# Shaping a nanobody against a ribbon-helix-helix protein

The target is a ribbon-helix-helix domain-containing protein from Kiloniella laminariae, and the sequence used here may be just one domain of it. The site is a mostly helical surface where hydrophobic side chains sit among polar and charged ones. Everything said here about structures and binding comes from computational prediction, not measurement.

Target sequence: MPDTEVRKRSITIAGHRTSFTLEEAFWQQLRLVAQAEEISINRLVEKIDKTREGNLSSALRIFVLNRLLEQQEKQDSHV

Starting nanobody (VHH): QVQLVESGGGLVQAGGSLRLSCAASGRTSIIDVLAWFRQAPGKEREFVAAVTRGGVTLYADSVKGRFTISRDNAKNTVFLQMNSLKPEDTAVYYCAAIRLAKRGRGWTETFYWGQGTQVTVSS

Residues are numbered sequentially along each chain, without an antibody numbering scheme. In the starting model, the binder's CDR2 lies against target L68, L69 and Q72, while CDR3 covers target S58, R61, I62, L65 and N66. CDR1 reaches L65 and L69, and the binder's framework residue F47 rests on target E23, A25 and F26.

A script picks the replacements, all of them in the binder. Each mutant is compared with the parent sequence, meaning the best design up to that point.

1. T52->V + T108->I. In CDR2, T52 sits against target L68 and L69 and hydrogen-bonds to Q72, while T108 in CDR3 grazes target I62. The mutant ranks higher and becomes the parent sequence. V52 gives up the hydrogen bond but keeps both leucines, and I108 lightly touches target E53 and I62. Valine is about the size of threonine and may suit the oily neighbors better, though either replacement could be responsible.

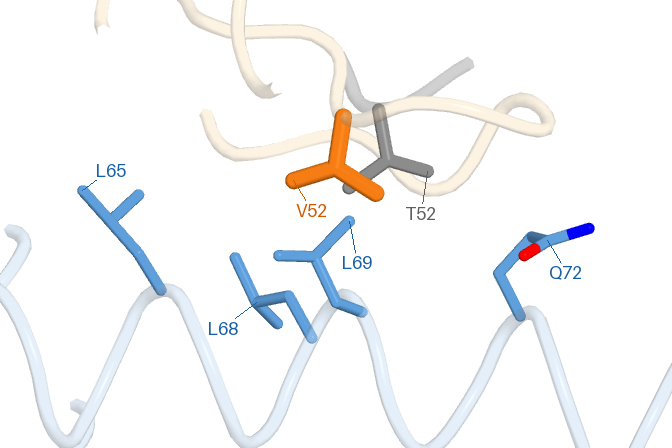
T52->V beside target L65, L68, L69 and Q72, with the old side chain in gray, the new one in orange and target residues in blue. These views use one predicted model apiece and draw its polar contacts as dashes; the discussion ignores those that don't recur across predictions.

2. L34->M + G54->A. L34 in CDR1 has no lasting contact with the target, and G54 in CDR2 just brushes target Q72. The pair is predicted to diminish binding sharply. M34 also stays off the target and A54 presses on Q72, but the nanobody shifts and its I98 loses target L65. The added methyl may crowd the loop, or methionine may alter the packing beneath it.

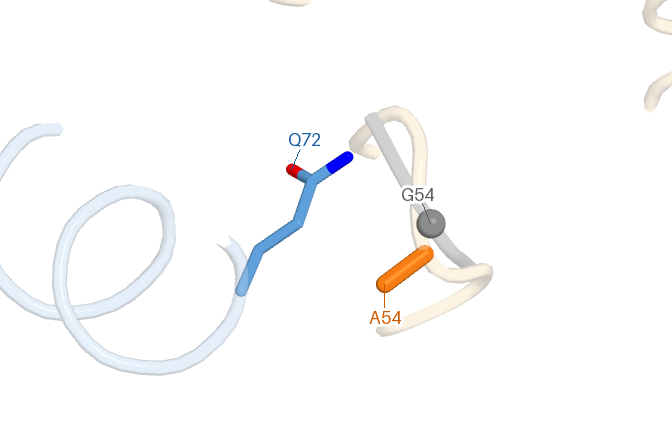
G54->A with target Q72.

3. V52->H + E109->F. V52 rests on target L68 and L69. E109 in CDR3 forms a salt bridge with target R61, hydrogen-bonds to S58 and lies against I62. This mutant is expected to be a much weaker binder. It docks differently, with H52 hydrogen-bonded to target E23 and F109 on A25, F26, Q29, V64, L65 and L68. Losing the charge pair and enlarging residue 52 could each upset the original fit.

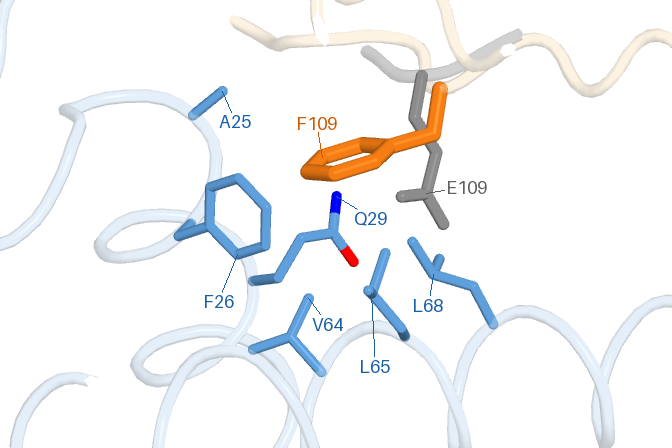
E109->F with target A25, F26, Q29, V64, L65 and L68.

4. V52->I. This adds a single carbon to the side chain that meets target L68 and L69. The mutant ranks far lower. The nanobody adopts another orientation, which puts I52 on target F26 and R61. Since isoleucine is also hydrophobic and branched, the likely problem is a lack of room beside the leucines.

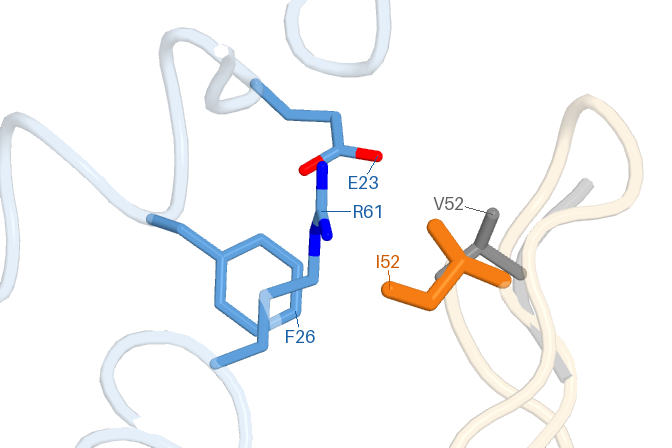
V52->I with target E23, F26 and R61.

5. R99->E + F111->M. Both are in CDR3, where R99 makes no persistent target contact and F111 skims target R61. The result is expected to be a weaker binder. Neither new side chain holds a contact with the target. The loss of a ring beside the arginine may matter, as may the charge reversal within the loop.

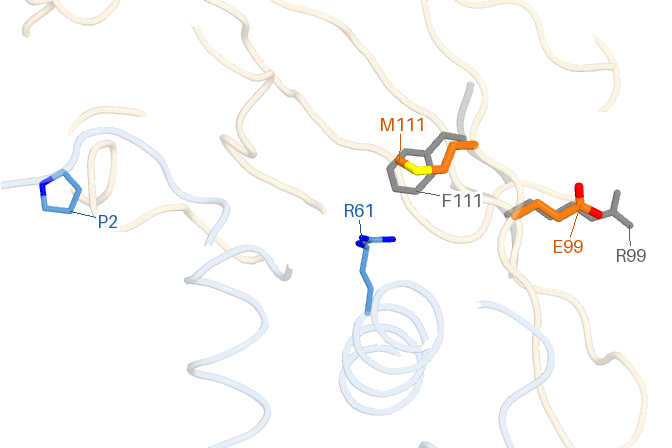
F111->M and R99->E with target P2 and R61.

6. G106->D. This CDR3 glycine makes glancing contact with target T51 and E53. The replacement is predicted to diminish binding. D106 lies against E53, bringing negative charges together. Repulsion is the simplest explanation, although the loop may also miss glycine's flexibility.

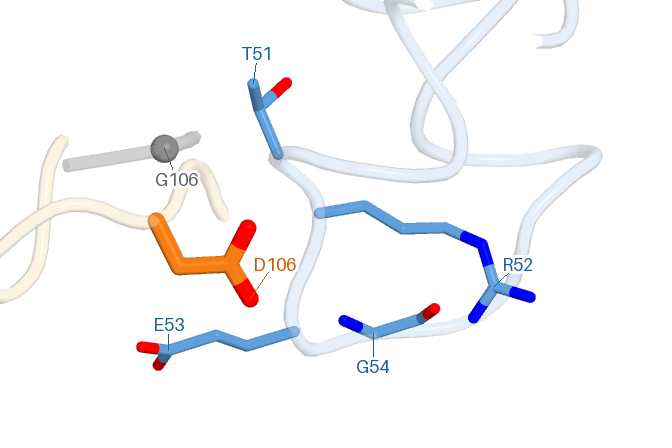
G106->D with target T51, R52, E53 and G54.

7. G55->R + R103->N. G55 in CDR2 lightly touches target Q72, and R103 in CDR3 leans on target E53. The mutant ranks much lower. No reliable docking arrangement emerges, so there are no new contacts to interpret. A bulky residue in the CDR2 turn and the loss of a positive charge near E53 are both plausible causes.

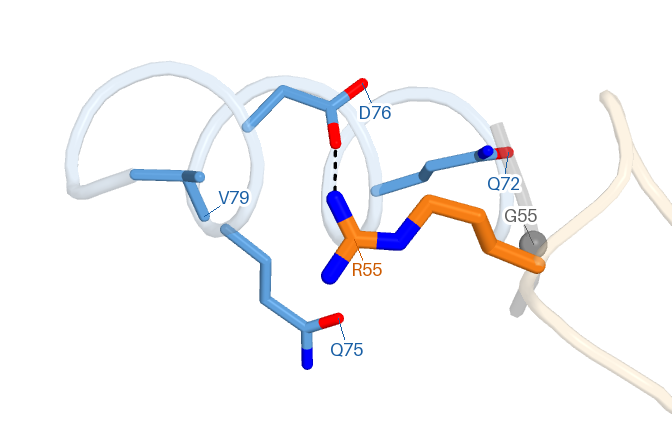
G55->R with target Q72, Q75, D76 and V79.

8. G54->Q + W107->Y. G54 sits at the edge of target Q72, while W107 in CDR3 covers target I62 and N66. Together the replacements are predicted to diminish binding greatly. The model cannot place this nanobody with confidence. Tyrosine offers less ring surface than tryptophan and glutamine may crowd the turn, but their effects cannot be separated.

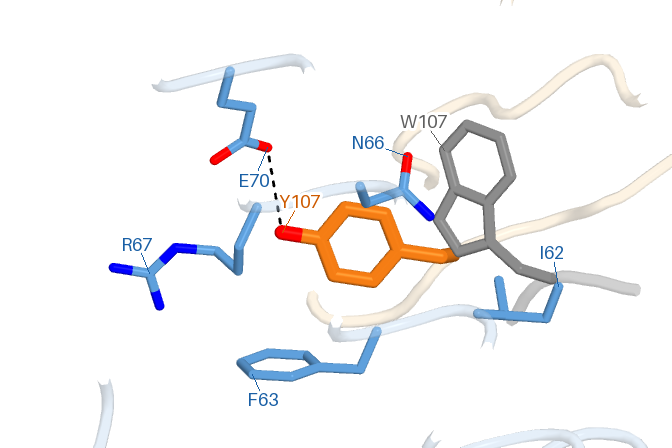
W107->Y with target I62, F63, N66, R67 and E70.

9. L100->Y + W107->V. In CDR3, L100 meets target L65, and W107 lies over target I62 and N66. A far weaker binder is expected. Again the placement is uncertain. Valine probably covers too little of the helix, and tyrosine may fit poorly against L65.

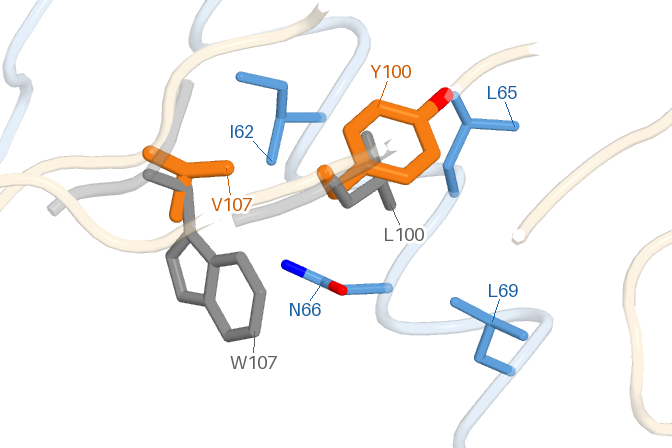
L100->Y and W107->V with target I62, L65, N66 and L69.

10. F111->Y. A hydroxyl is added to the ring that grazes target R61. The mutant ranks lower. Y111 still only grazes R61, and binder V56 gains a backbone hydrogen bond to target Q72. However, binder I98 loses target L65, E109 loses its packing against target S58, and binder D61 comes close to the similarly charged target E24. The hydroxyl seems to nudge the whole interface.

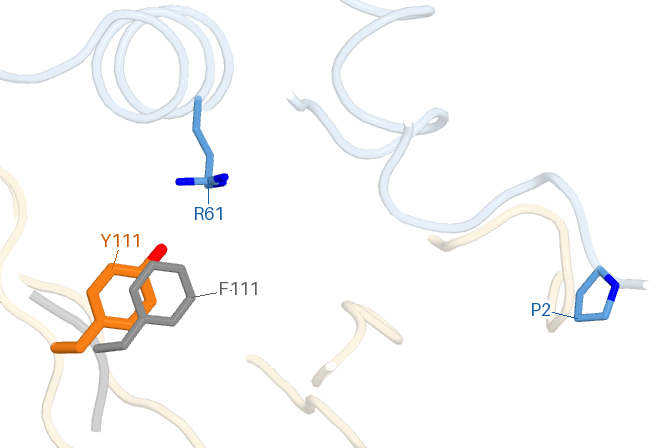
F111->Y with target P2 and R61.

11. W107->E. The tryptophan on target I62 and N66 is now replaced on its own. This is predicted to diminish binding severely. The model finds no dependable way to seat the mutant. A charged carboxylate is a poor cover for isoleucine, and the result suggests that the large ring helps anchor CDR3.

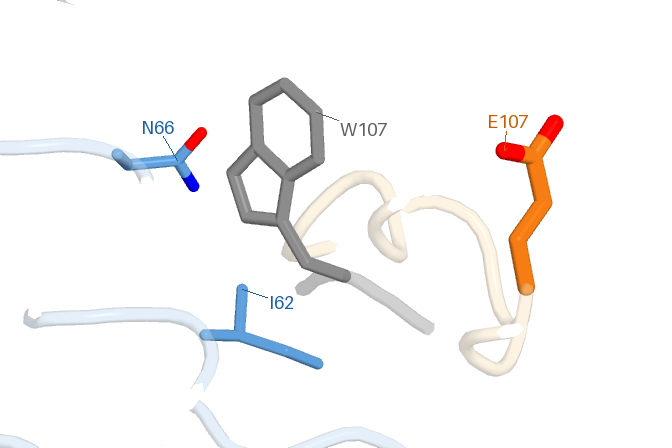
W107->E with target I62 and N66.

12. Y59->F + A101->V. Y59 in CDR2 brushes target A25, and A101 in CDR3 has no regular target contact. The pair is predicted to boost binding, and this mutant becomes the parent sequence. Neither new residue keeps in contact with the target. Elsewhere, binder F37 gains target E23 and F26, and binder E44 gains target R7, while binder F47 loses E23 and L58 loses A25 and F26. The benefit may be an indirect reseating of the framework, and it cannot be assigned to either replacement.

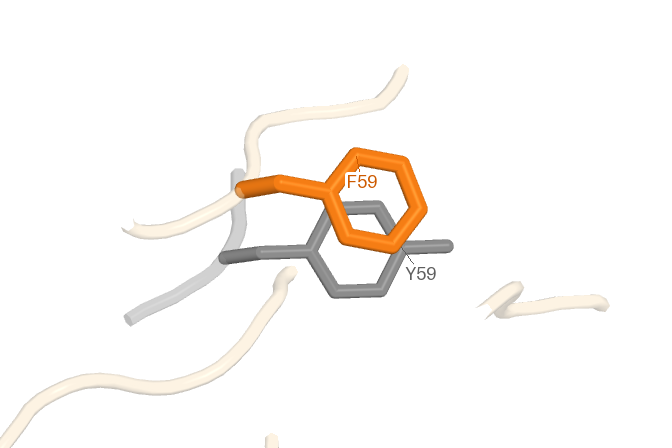
Y59->F, with no target residue near enough to be drawn.

13. F111->Y. The same replacement is tried in the new parent sequence, where F111 rests more fully on target R61. This time the mutant ranks far lower. Y111 only skims R61. Binder L58 regains target A25 and F26, but the recently acquired contacts of binder F37 and E44 disappear. The hydroxyl appears to undo the new seating, which may explain the larger cost.

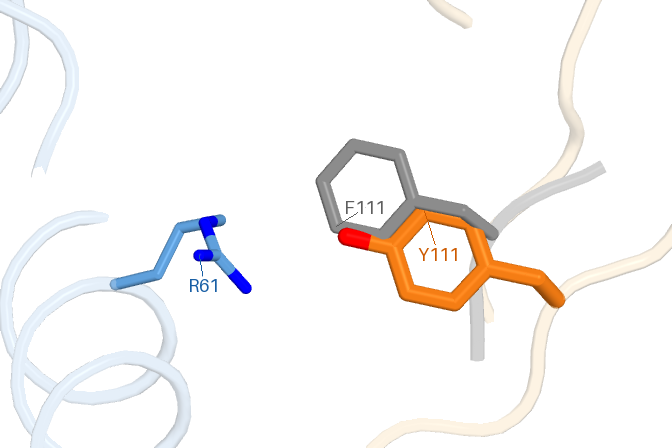
F111->Y with target R61.

14. R105->K. This CDR3 arginine loosely touches target K50, T51 and E53. Predicted binding is essentially unchanged, and the parent sequence is kept. K105 brushes only T51, and binder R45 and Y94 lose contact with target M1. A peripheral position that keeps its charge apparently has little at stake.

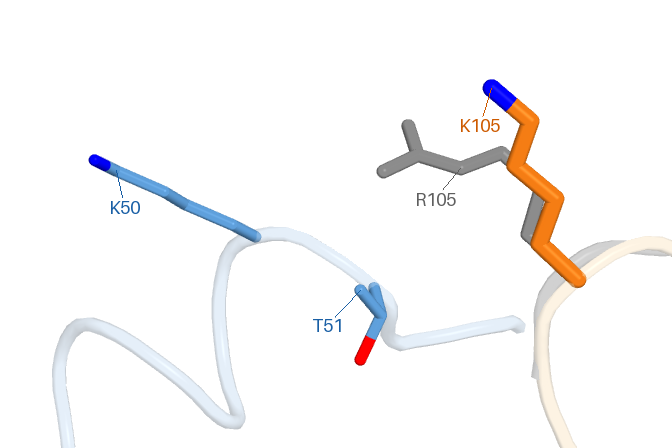
R105->K with target K50 and T51.

15. L58->S + W107->H. L58 in CDR2 contacts target Q29 and L68, and W107 covers target I62 and N66. The mutant is expected to bind much more weakly. It docks in another way, with binder S58 hydrogen-bonded to the target's S58 and touching I62, and H107 hydrogen-bonded to target Q28. Making both side chains smaller and more polar probably removes too much hydrophobic packing.

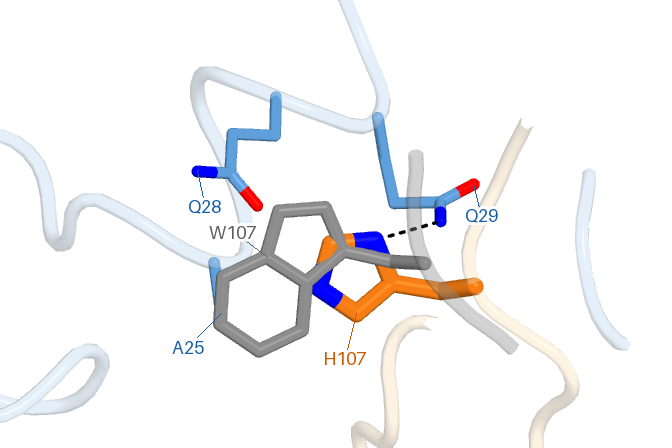
W107->H with target A25, Q28 and Q29.

16. F111->W. The ring against target R61 is enlarged. A large drop in binding is predicted. W111 still lies on R61, binder F47 regains target E23, and L58 regains A25 and F26. Meanwhile binder F37 loses target F26, E44 loses R7 and R45 loses M1. As with tyrosine, the extra bulk seems to displace the framework.

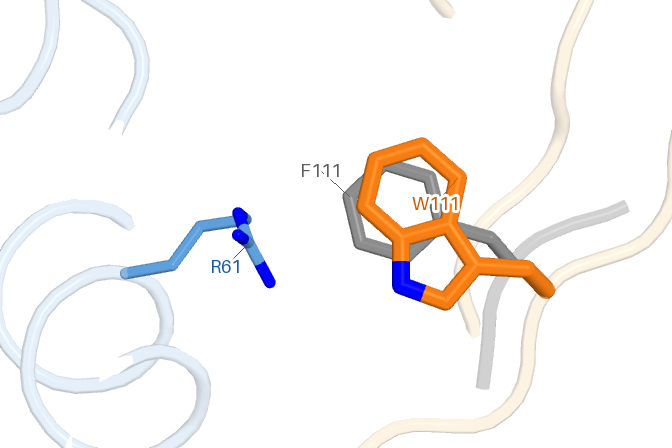
F111->W with target R61.

17. L58->M. The leucine here touches target Q29 and L68. The mutant is expected to be a stronger binder and becomes the parent sequence. M58 keeps those partners and also reaches target A25, F26 and V64. Its longer, flexible side chain likely fills the hydrophobic space between the helices better than branched leucine does.

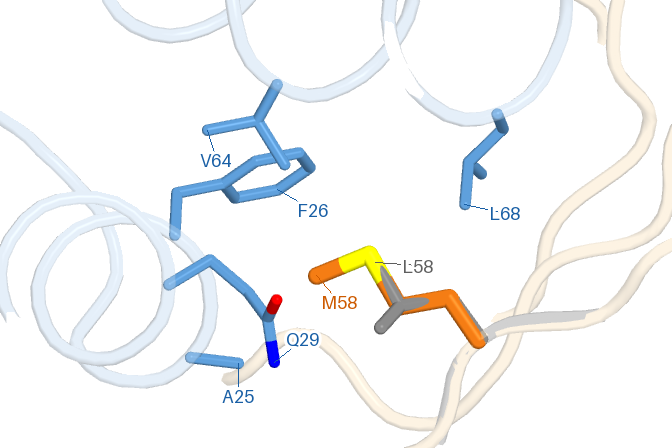
L58->M with target A25, F26, Q29, V64 and L68.

18. V52->L + E109->S. V52 is nestled against target L68, L69 and Q72. E109 pairs with target R61, hydrogen-bonds to S58 and touches I62. The mutant ranks far lower. The nanobody reorients, leaving L52 on target F26 and S109 on target L68. This fits the size limit inferred at position 52, though the missing salt bridge may also contribute.

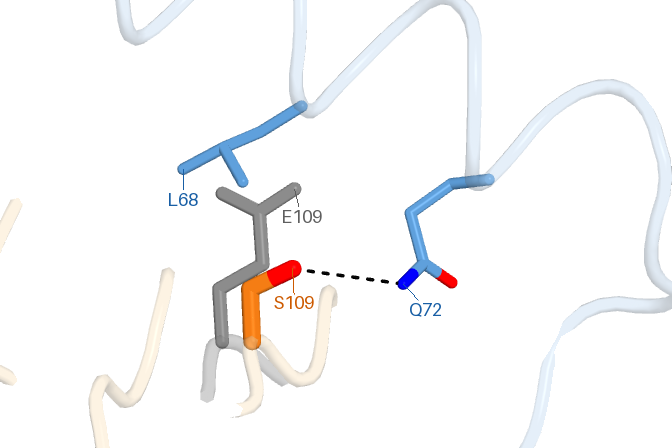
E109->S with target L68 and Q72.

The best design is mutant 17, which carries T52->V + L58->M + Y59->F + A101->V + T108->I. It ranks far higher than the starting nanobody, and its interface is predicted with confidence.

Final sequence: QVQLVESGGGLVQAGGSLRLSCAASGRTSIIDVLAWFRQAPGKEREFVAAVVRGGVTMFADSVKGRFTISRDNAKNTVFLQMNSLKPEDTAVYYCAAIRLVKRGRGWIETFYWGQGTQVTVSS

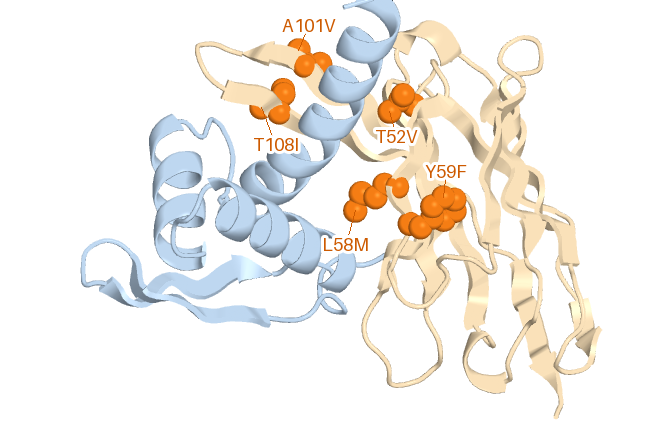
The final complex, with the target in pale blue, the binder in pale orange and side chains that differ from the start as orange spheres.

For this target, the predictions favor closely fitted hydrophobic side chains in CDR2. Binder position 52 suits a small residue such as valine against target L68 and L69. Position 58 suits methionine, which reaches toward target A25, F26 and V64. Binder G55 and V56 make backbone hydrogen bonds to target Q72, and keeping both G54 and G55 is the cautious choice, although their replacements are tested only in pairs.

In CDR3, the favored pattern is tryptophan at 107 over target I62 and N66, phenylalanine at 111 against R61, and aliphatic I98 and L100 on L65. Glutamate at 109 complements target R61 and S58, though it is never replaced alone. The framework completes the modelled interface, with binder F37 and F47 around target F26, binder R45 salt-bridged to target E23, and binder E44 and W113 against the target's N-terminal stretch.

The predictions argue against enlarging residue 52, giving up W107, putting tyrosine or tryptophan at 111, and placing an acid at 106 next to target E53.